Sequence variants of a nanobody designed against a bacterial anti-sigma factor antagonist

The target is a bacterial anti-sigma factor antagonist: MQTKDNVQHTEHGPFSYKVLDKSAKDASGKDVNYSEVAVTGKLEFLSGSELEKNFCDIIELKSDRLVVNLKDVSFINSLGLNFLLNEYEKCQKKNIKFFISNTGSYVMKVFTITRLDTIFKLLKDGSECVGNS

The starting nanobody, numbered sequentially like the target, is: EVQLVESGGGLVQAGGSLRLSCVASGISIKGAVMAWYRQPPGNERDWVATIANRVIIYADSVKGRFTVSRDNAKNTLYLQMNSLEPEDTATYYCWDLLGDIWGQGTLVTVSS

The predicted pose of the binder on its target:
Amino acid sequence: MQTKDNVQHTEHGPFSYKVLDKSAKDASGKDVNYSEVAVTGKLEFLSGSELEKNFCDIIELKSDRLVVNLKDVSFINSLGLNFLLNEYEKCQKKNIKFFISNTGSYVMKVFTITRLDTIFKLLKDGSECVGNS
Amino acid sequence: EVQLVESGGGLVQAGGSLRLSCVASGISIKGAVMAWYRQPPGNERDWVATIANRVIIYADSVKGRFTVSRDNAKNTLYLQMNSLEPEDTATYYCWDLLGDIWGQGTLVTVSS
């Protein structure tokens, strides 16, 4: 099991994340592993800022499932959305199933008006990632 | 302080093409999450397309016919509309996430 805390500070506000190795039972009762990244704070970046790495570039995944838990994320800007979209794209290239969980009301409103809810697989709880494709 | 101004609407025959512009002021559109919506006469607003940096997604009804692009130097978002159909008749609006604002809209009328 590997747990890391990493803080990525921006001029609009910092966020932090933890990496957790988890498992849950699928429909047949079998234990299935997944990685969870629990993000806290404001997922935001300055206009013109560049991100070199995504979660799947900086953590050692032990599973083909990655859940980004947004329970403690209170705000997201355009560049924060781009960060999540880059994560989605990289996971697809690596055959990692990408999920977002526990989205609060503000962030869900953003996903809905942009229709990014058609791109992201949104879960109420991260353990649901073992019951989905 | 943030303003969006749509233009380029008009009357066009079915099968024709039209390019809409959305000029932004008070914000930079570079990297911005923006969308096109449309409101057909007497109906609710319908989502048309979203641009989020490198990702562009379209409503099924416009895929393959409409293209979103932006010109950062002019701070302008475009909607290129090809193979227009009478069902595309609507007032077209652009929307910006950070300002949570809409433009005034530009009317597109497609005649048979």
């Amino acid at each position: 099991m590997q747990t890391k805390d990493n803080v990525q500070h921006t001029e609009h506000g910092p966020f932090s994340y933890k990496v957790l190795d988890k498992s849950a039972k699928d429909a047949s009762g079998k234990d299935v592993n997944y990685s969870e990244v629990a993000v806290t704070g404001k997922l935001e970046f300055l206009s013109g800022s560049e991100l070199e790495k995504n979660f799947c570039d900086i953590i050692e995944l032990k599973s083909d499932r990655l859940v980004v838990n947004l329970k403690d994320v209170s705000f997201i800007n355009s560049l924060g959305l781009n960060f999540l979209l880059n994560e989605y794209e990289k996971c697809q290239k690596k055959n990692i199933k990408f999920f977002i969980s526990n989205t609060g009301s503000y962030v869900m409103k953003v996903f809905t008006i942009t229709r990014l809810d058609t791109i992201f697989k949104l879960l109420k709880d991260g353990s649901e990632c073992v019951g989905n494709s | 302080e943030v303003q969006l101004v749509e233009s380029g609407g008009g009357l066009v025959q079915a099968g024709g093409s039209l390019r809409l512009s959305c000029v932004a002021s008070g914000i930079s559109i570079k990297g911005a999450v923006m969308a096109w919506y449309r409101q057909p006469p007497g109906n609710e607003r319908d989502w048309v397309a979203t641009i989020a940096n490198r990702v562009i997604i379209y409503a099924d009804s416009v895929k393959g016919r409409f293209t979103v692009s932006r010109d950062n130097a002019k701070n302008t978002l475009y909607l290129q509309m090809n193979s227009l159909e009478p069902e595309d008749t609507a007032t077209y609006y652009c929307w910006d996430l950070l300002g949570d604002i809409w433009g005034q809209g530009t009317l597109v009328t497609v005649s048979s």

All structures and outcomes below are computed predictions, not laboratory measurements.

The first variant is G31S+T50L. In the binder, G31 of CDR1 grazes target S78 and L79, while T50 of CDR2 rests against target T114 and hydrogen-bonds to its backbone. The edits sharply lower predicted affinity, and the starting design remains the baseline. No reliable pose emerges. Leucine lacks threonine's hydrogen-bonding hydroxyl, a plausible cause, although G31S may contribute.

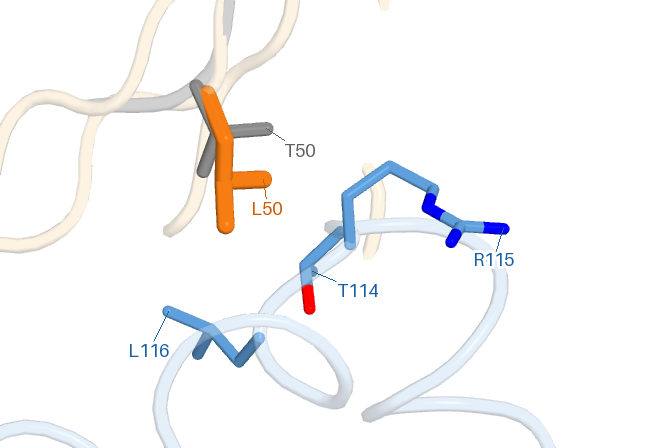
T50L laid onto the baseline pose, with the old side chain gray, the new one orange, and target T114, R115 and L116 blue. In every panel, a dashed line is a polar contact in that particular model; a bond that most other predictions lack is treated as absent in the text.

R54Q+I57K alters two CDR2 residues. R54 forms a hydrogen bond with target N86 and a salt bridge with E89, and I57 lies against target R115, L116 and I119. Predicted affinity falls far below the baseline, and the variant is dropped. It cannot be placed with confidence, possibly because glutamine gives up the salt bridge while lysine brings positive charge to a largely nonpolar patch beside target R115.

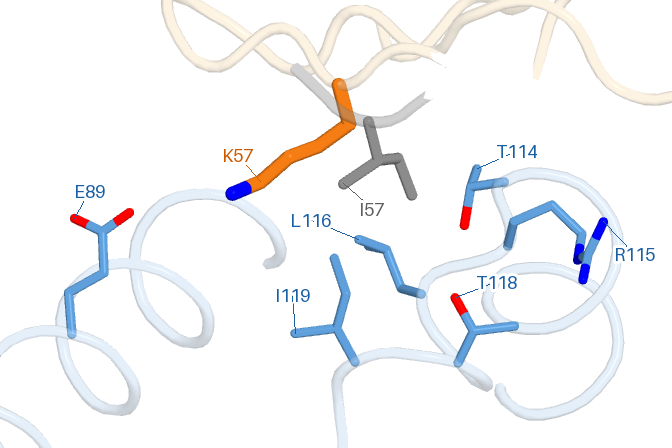
I57K with target E89, R115, L116 and I119.

L98M changes a CDR3 leucine that only brushes target S78. The modelled interaction is strengthened, and this variant becomes the baseline. Methionine makes the same marginal contact, so the contacts do not explain the gain.

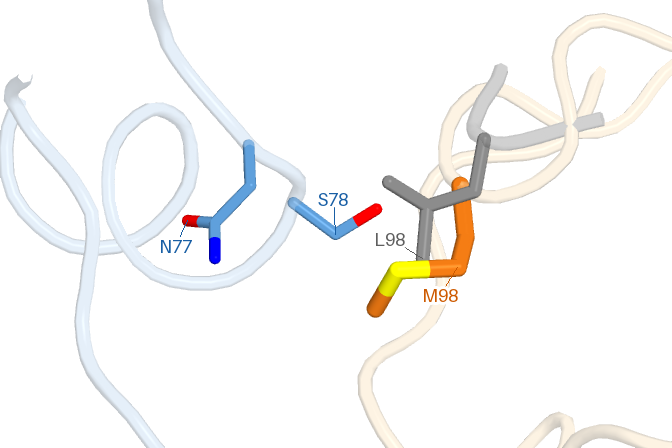
L98M with target N77 and S78.

I57V+L97Y shortens the isoleucine that meets target R115, L116 and I119, and enlarges a CDR3 leucine that now contacts target N77, S78 and V110. The binder is expected to bind far worse, and neither edit is kept. V57 retains only target I119. Y97 hydrogen-bonds to the backbone of target I76 and contacts N77, L81, V110 and T114, while binder Y37 loses its packing against target I113. Thinner packing at position 57 or crowding at 97 may outweigh the added contacts.

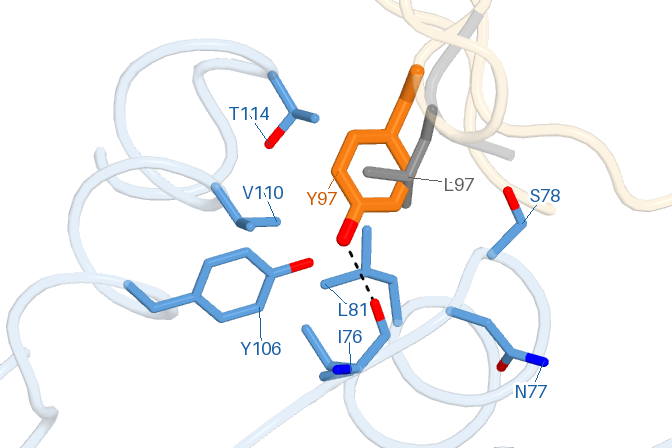
L97Y with target I76, N77, L81, V110 and T114.

V33S+L97I replaces a CDR1 valine that contacts target S78 and L81, with a backbone hydrogen bond to S78, and the leucine lying against target N77, S78 and V110. The pair raises predicted affinity and is carried forward. S33 touches the target only lightly, and I97 settles against target T114. Binder A52, N53 and V55 gain packing against target L116, L85 and I119, respectively, while binder Y37 releases target I113 and binder W95 releases target T114. A small shift that seats CDR2 more closely could account for the gain.

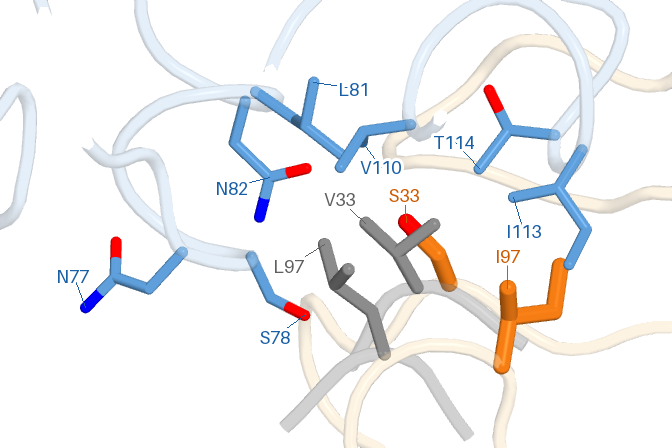
V33S+L97I with target S78, L81, V110 and T114.

N53H+R54Y changes neighboring CDR2 residues. N53 contacts target N82 and L85 and hydrogen-bonds to N86 and, through its own backbone, to N82. R54 engages target N86 and E89. Computed affinity falls, so the baseline stands. H53 keeps the contacts of asparagine except the backbone bond. Y54 lies against target L85 and E89 and bonds to the L85 backbone, which probably does not repay the loss of arginine's salt bridge and hydrogen bond.

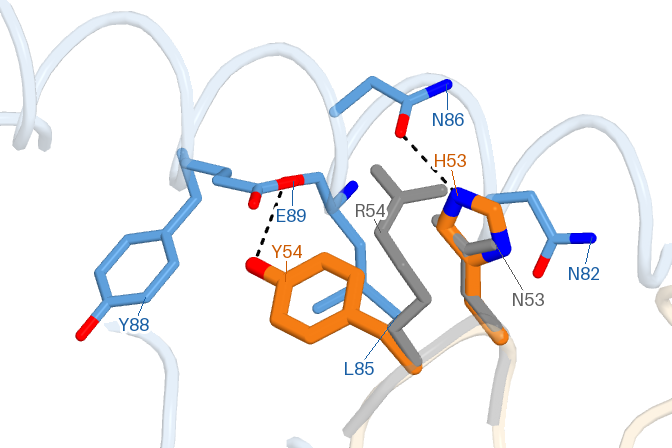
N53H+R54Y with target N82, L85, N86 and E89.

In A32V+M98I, the original CDR1 alanine skims target S78, and the methionine by now rests against target N77, S78 and V110. The predicted interaction is strengthened, and both edits join the baseline. The new residues touch the same partners as the old, but binder S33 gains a backbone hydrogen bond to target S78. The β-branched side chains may steady the loops, though neither edit can be credited alone.

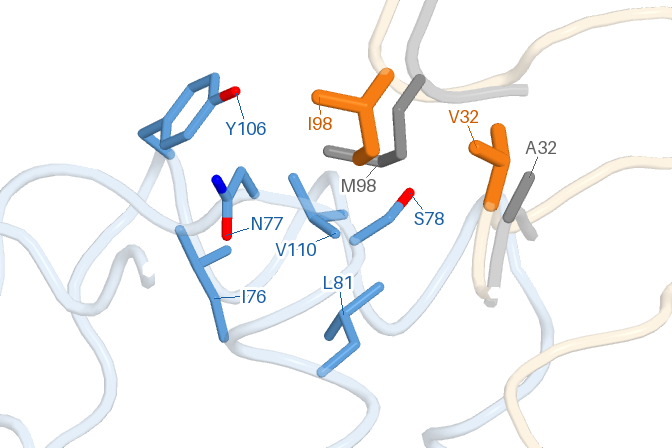
A32V+M98I with target N77, S78 and V110.

G31N+S33V edits CDR1, where the G31 backbone now hydrogen-bonds to target N82, and S33 bonds to target S78 through both backbone and side chain. The variant is predicted to bind about equally well, and the baseline is retained. N31 trades the N82 bond for one to target S47 and contact with L79. V33 keeps the backbone bond and meets target S78, L81 and T114. Gains and losses appear to cancel.

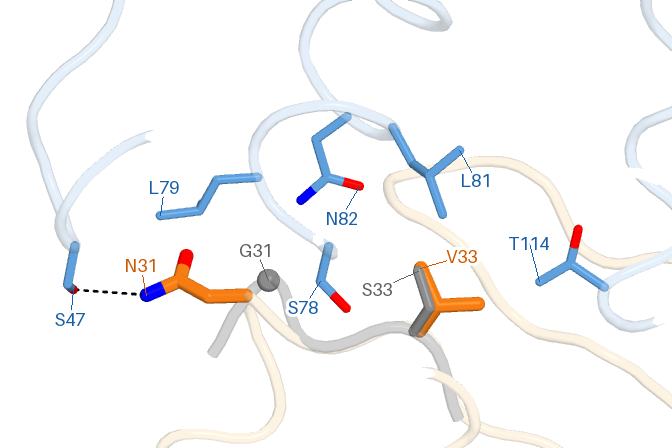
G31N+S33V with target S47, S78, L79, L81 and N82.

T50S removes a methyl group from the binder threonine that sits against target T114 and bonds to its backbone. The edit greatly lowers modelled affinity and is discarded. Despite keeping a hydroxyl, S50 only grazes target I113, T114 and R115. The methyl group probably both fills space and orients the hydroxyl for bonding.

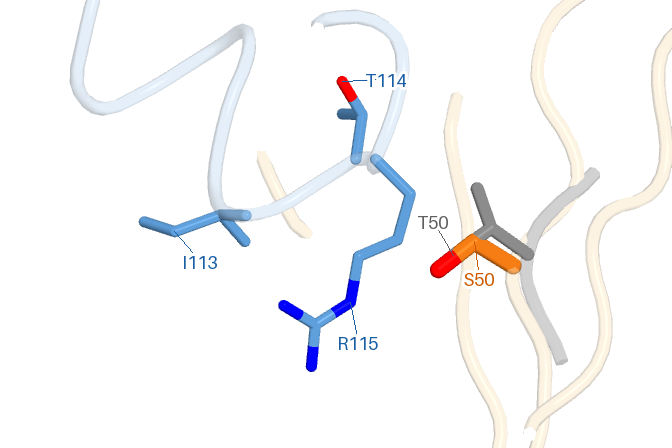
T50S with target I113, T114 and R115.

S33D+N53W replaces the serine bonded to target S78 and the asparagine held against target N82, L85 and N86. Predicted affinity drops steeply, leaving the baseline in place. No dependable complex is obtained. A buried charge near target L81 or a bulky indole in the space of an asparagine could each be responsible.

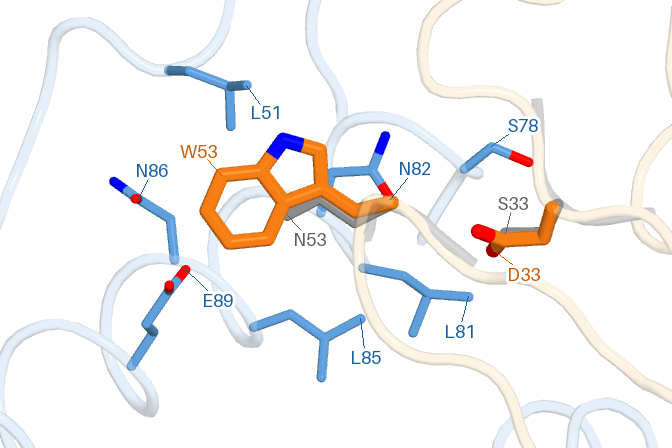
S33D+N53W with target S78, L81, N82, L85 and N86.

G31D+R54L changes the glycine whose backbone bonds to target N82 and the arginine paired with target N86 and E89. The computed interaction is greatly weakened, and the edits are set aside. The binding pose is uncertain. Leucine cannot replace arginine's polar contacts, and aspartate may fit poorly where glycine approaches the target, but the two effects cannot be separated.

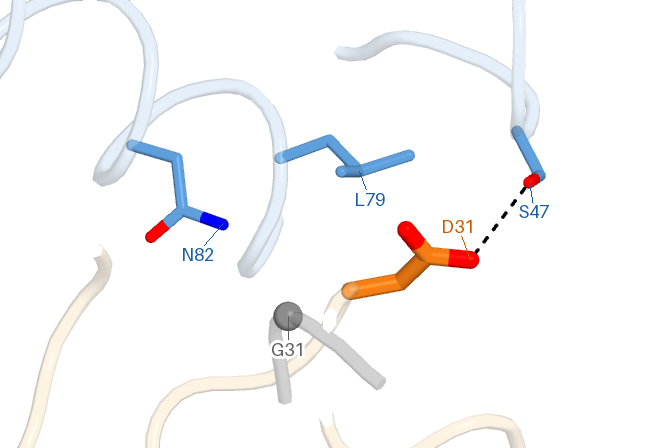
G31D with target S47, L79 and N82.

I57Y puts an aromatic ring in place of the isoleucine now contacting target R115 and I119. The binder is expected to bind much worse, so isoleucine stays. Without a trustworthy pose there are no contacts to inspect, but this single edit suggests that the site has little room for a larger side chain.

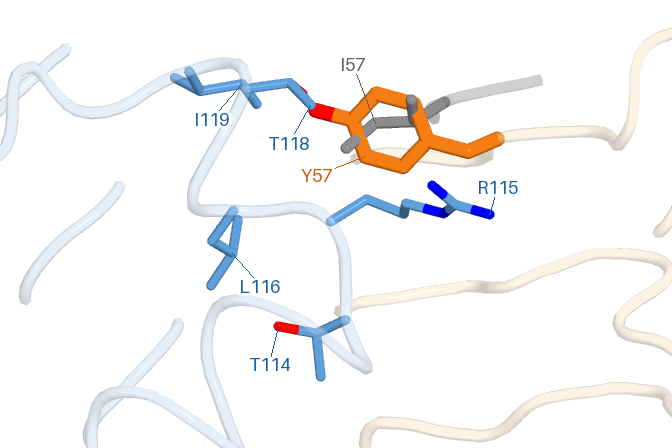
I57Y with target R115, L116 and I119.

T50Y+I97Y changes two binder residues that lie against target T114, with T50 also bonding to its backbone. The pair lowers predicted affinity severely and is not adopted. No convincing pose is found. The rings probably overcrowd the surface around target T114, consistent with the earlier variants carrying L50 or Y97.

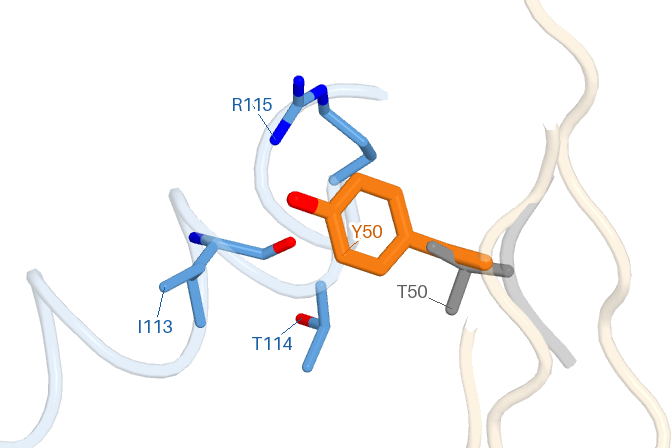
T50Y laid onto the baseline pose, with target I113, T114 and R115.

S33V alone removes the binder hydroxyl that bonds to target S78. Modelled affinity stays about level, and the baseline keeps serine. Valine preserves the backbone bond and contacts target S78, L81 and T114, apparently making up for the hydroxyl with packing. This hints that L97I mattered more in V33S+L97I, although the surrounding sequence has since changed.

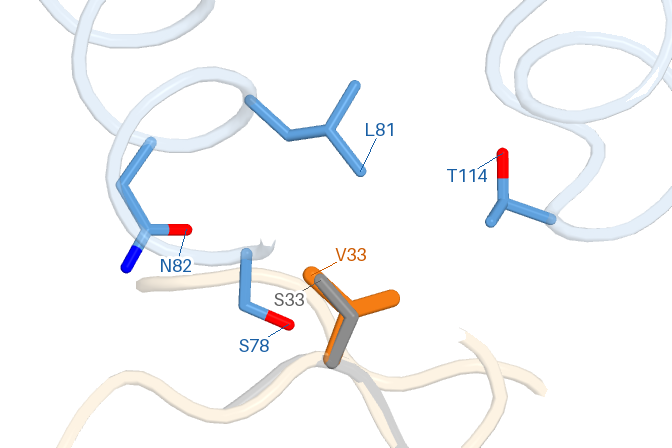
S33V with target S78, L81 and T114.

V55L+I98L replaces the CDR2 valine touching target I119 and the CDR3 isoleucine touching target N77, S78 and V110. The predicted interaction is essentially preserved, and the baseline is unchanged. Both leucines keep those partners, suggesting that these sites tolerate modest changes in aliphatic shape.

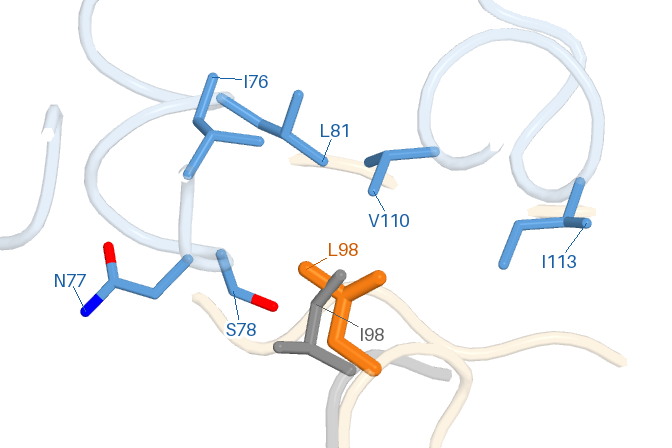
I98L with target N77, S78, V110 and I113.

I98L alone changes the same isoleucine against target N77, S78 and V110. The variant is expected to bind about as well as the baseline, which is retained. Leucine reproduces the contacts, so β-branching at position 98 seems unnecessary.

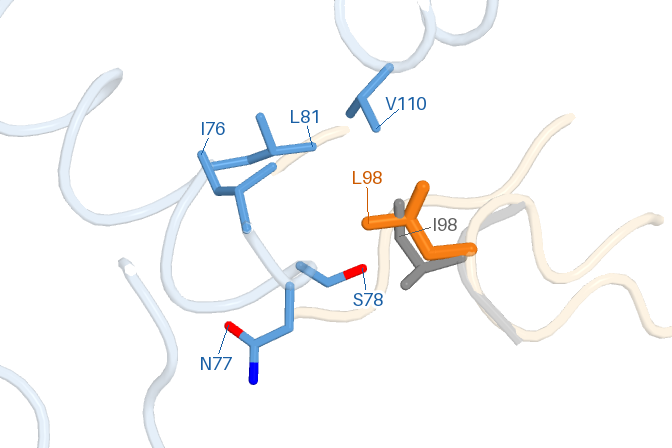
I98L with target N77, S78 and V110.

The best design overall carries A32V+V33S+L97I+L98I relative to the start and is predicted to bind far better. Its sequence is: EVQLVESGGGLVQAGGSLRLSCVASGISIKGVSMAWYRQPPGNERDWVATIANRVIIYADSVKGRFTVSRDNAKNTLYLQMNSLEPEDTATYYCWDIIGDIWGQGTLVTVSS

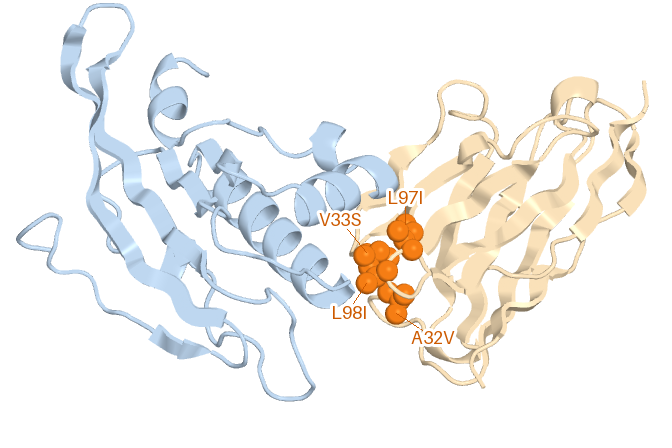
The final complex, with the target pale blue, the binder pale orange, and side chains that differ from the start as orange spheres.

Against this target, the predictions favor a closely fitted CDR2. The clearest preferences, each supported by a single edit, are threonine over serine at binder position 50, against target T114, and isoleucine over tyrosine at 57, against target R115 and I119. Paired edits also support keeping binder N53 against target N82, L85 and N86, and the positively charged binder R54 beside target E89. Binder W47, A52 and W95 contact target R115, L116 and I113, respectively, but are not varied here.

Elsewhere, the predictions favor compact or aliphatic binder residues: serine or valine at 33 beside target S78, valine or leucine at 55 against target I119, isoleucine at 97 against target T114, and isoleucine or leucine at 98 over target N77, S78 and V110. They disfavor variants with aromatic rings at binder positions 50, 53, 54, 57 or 97, aspartate at 31 or 33, leucine at 50, or lysine or valine at 57, although most of that evidence comes from paired edits.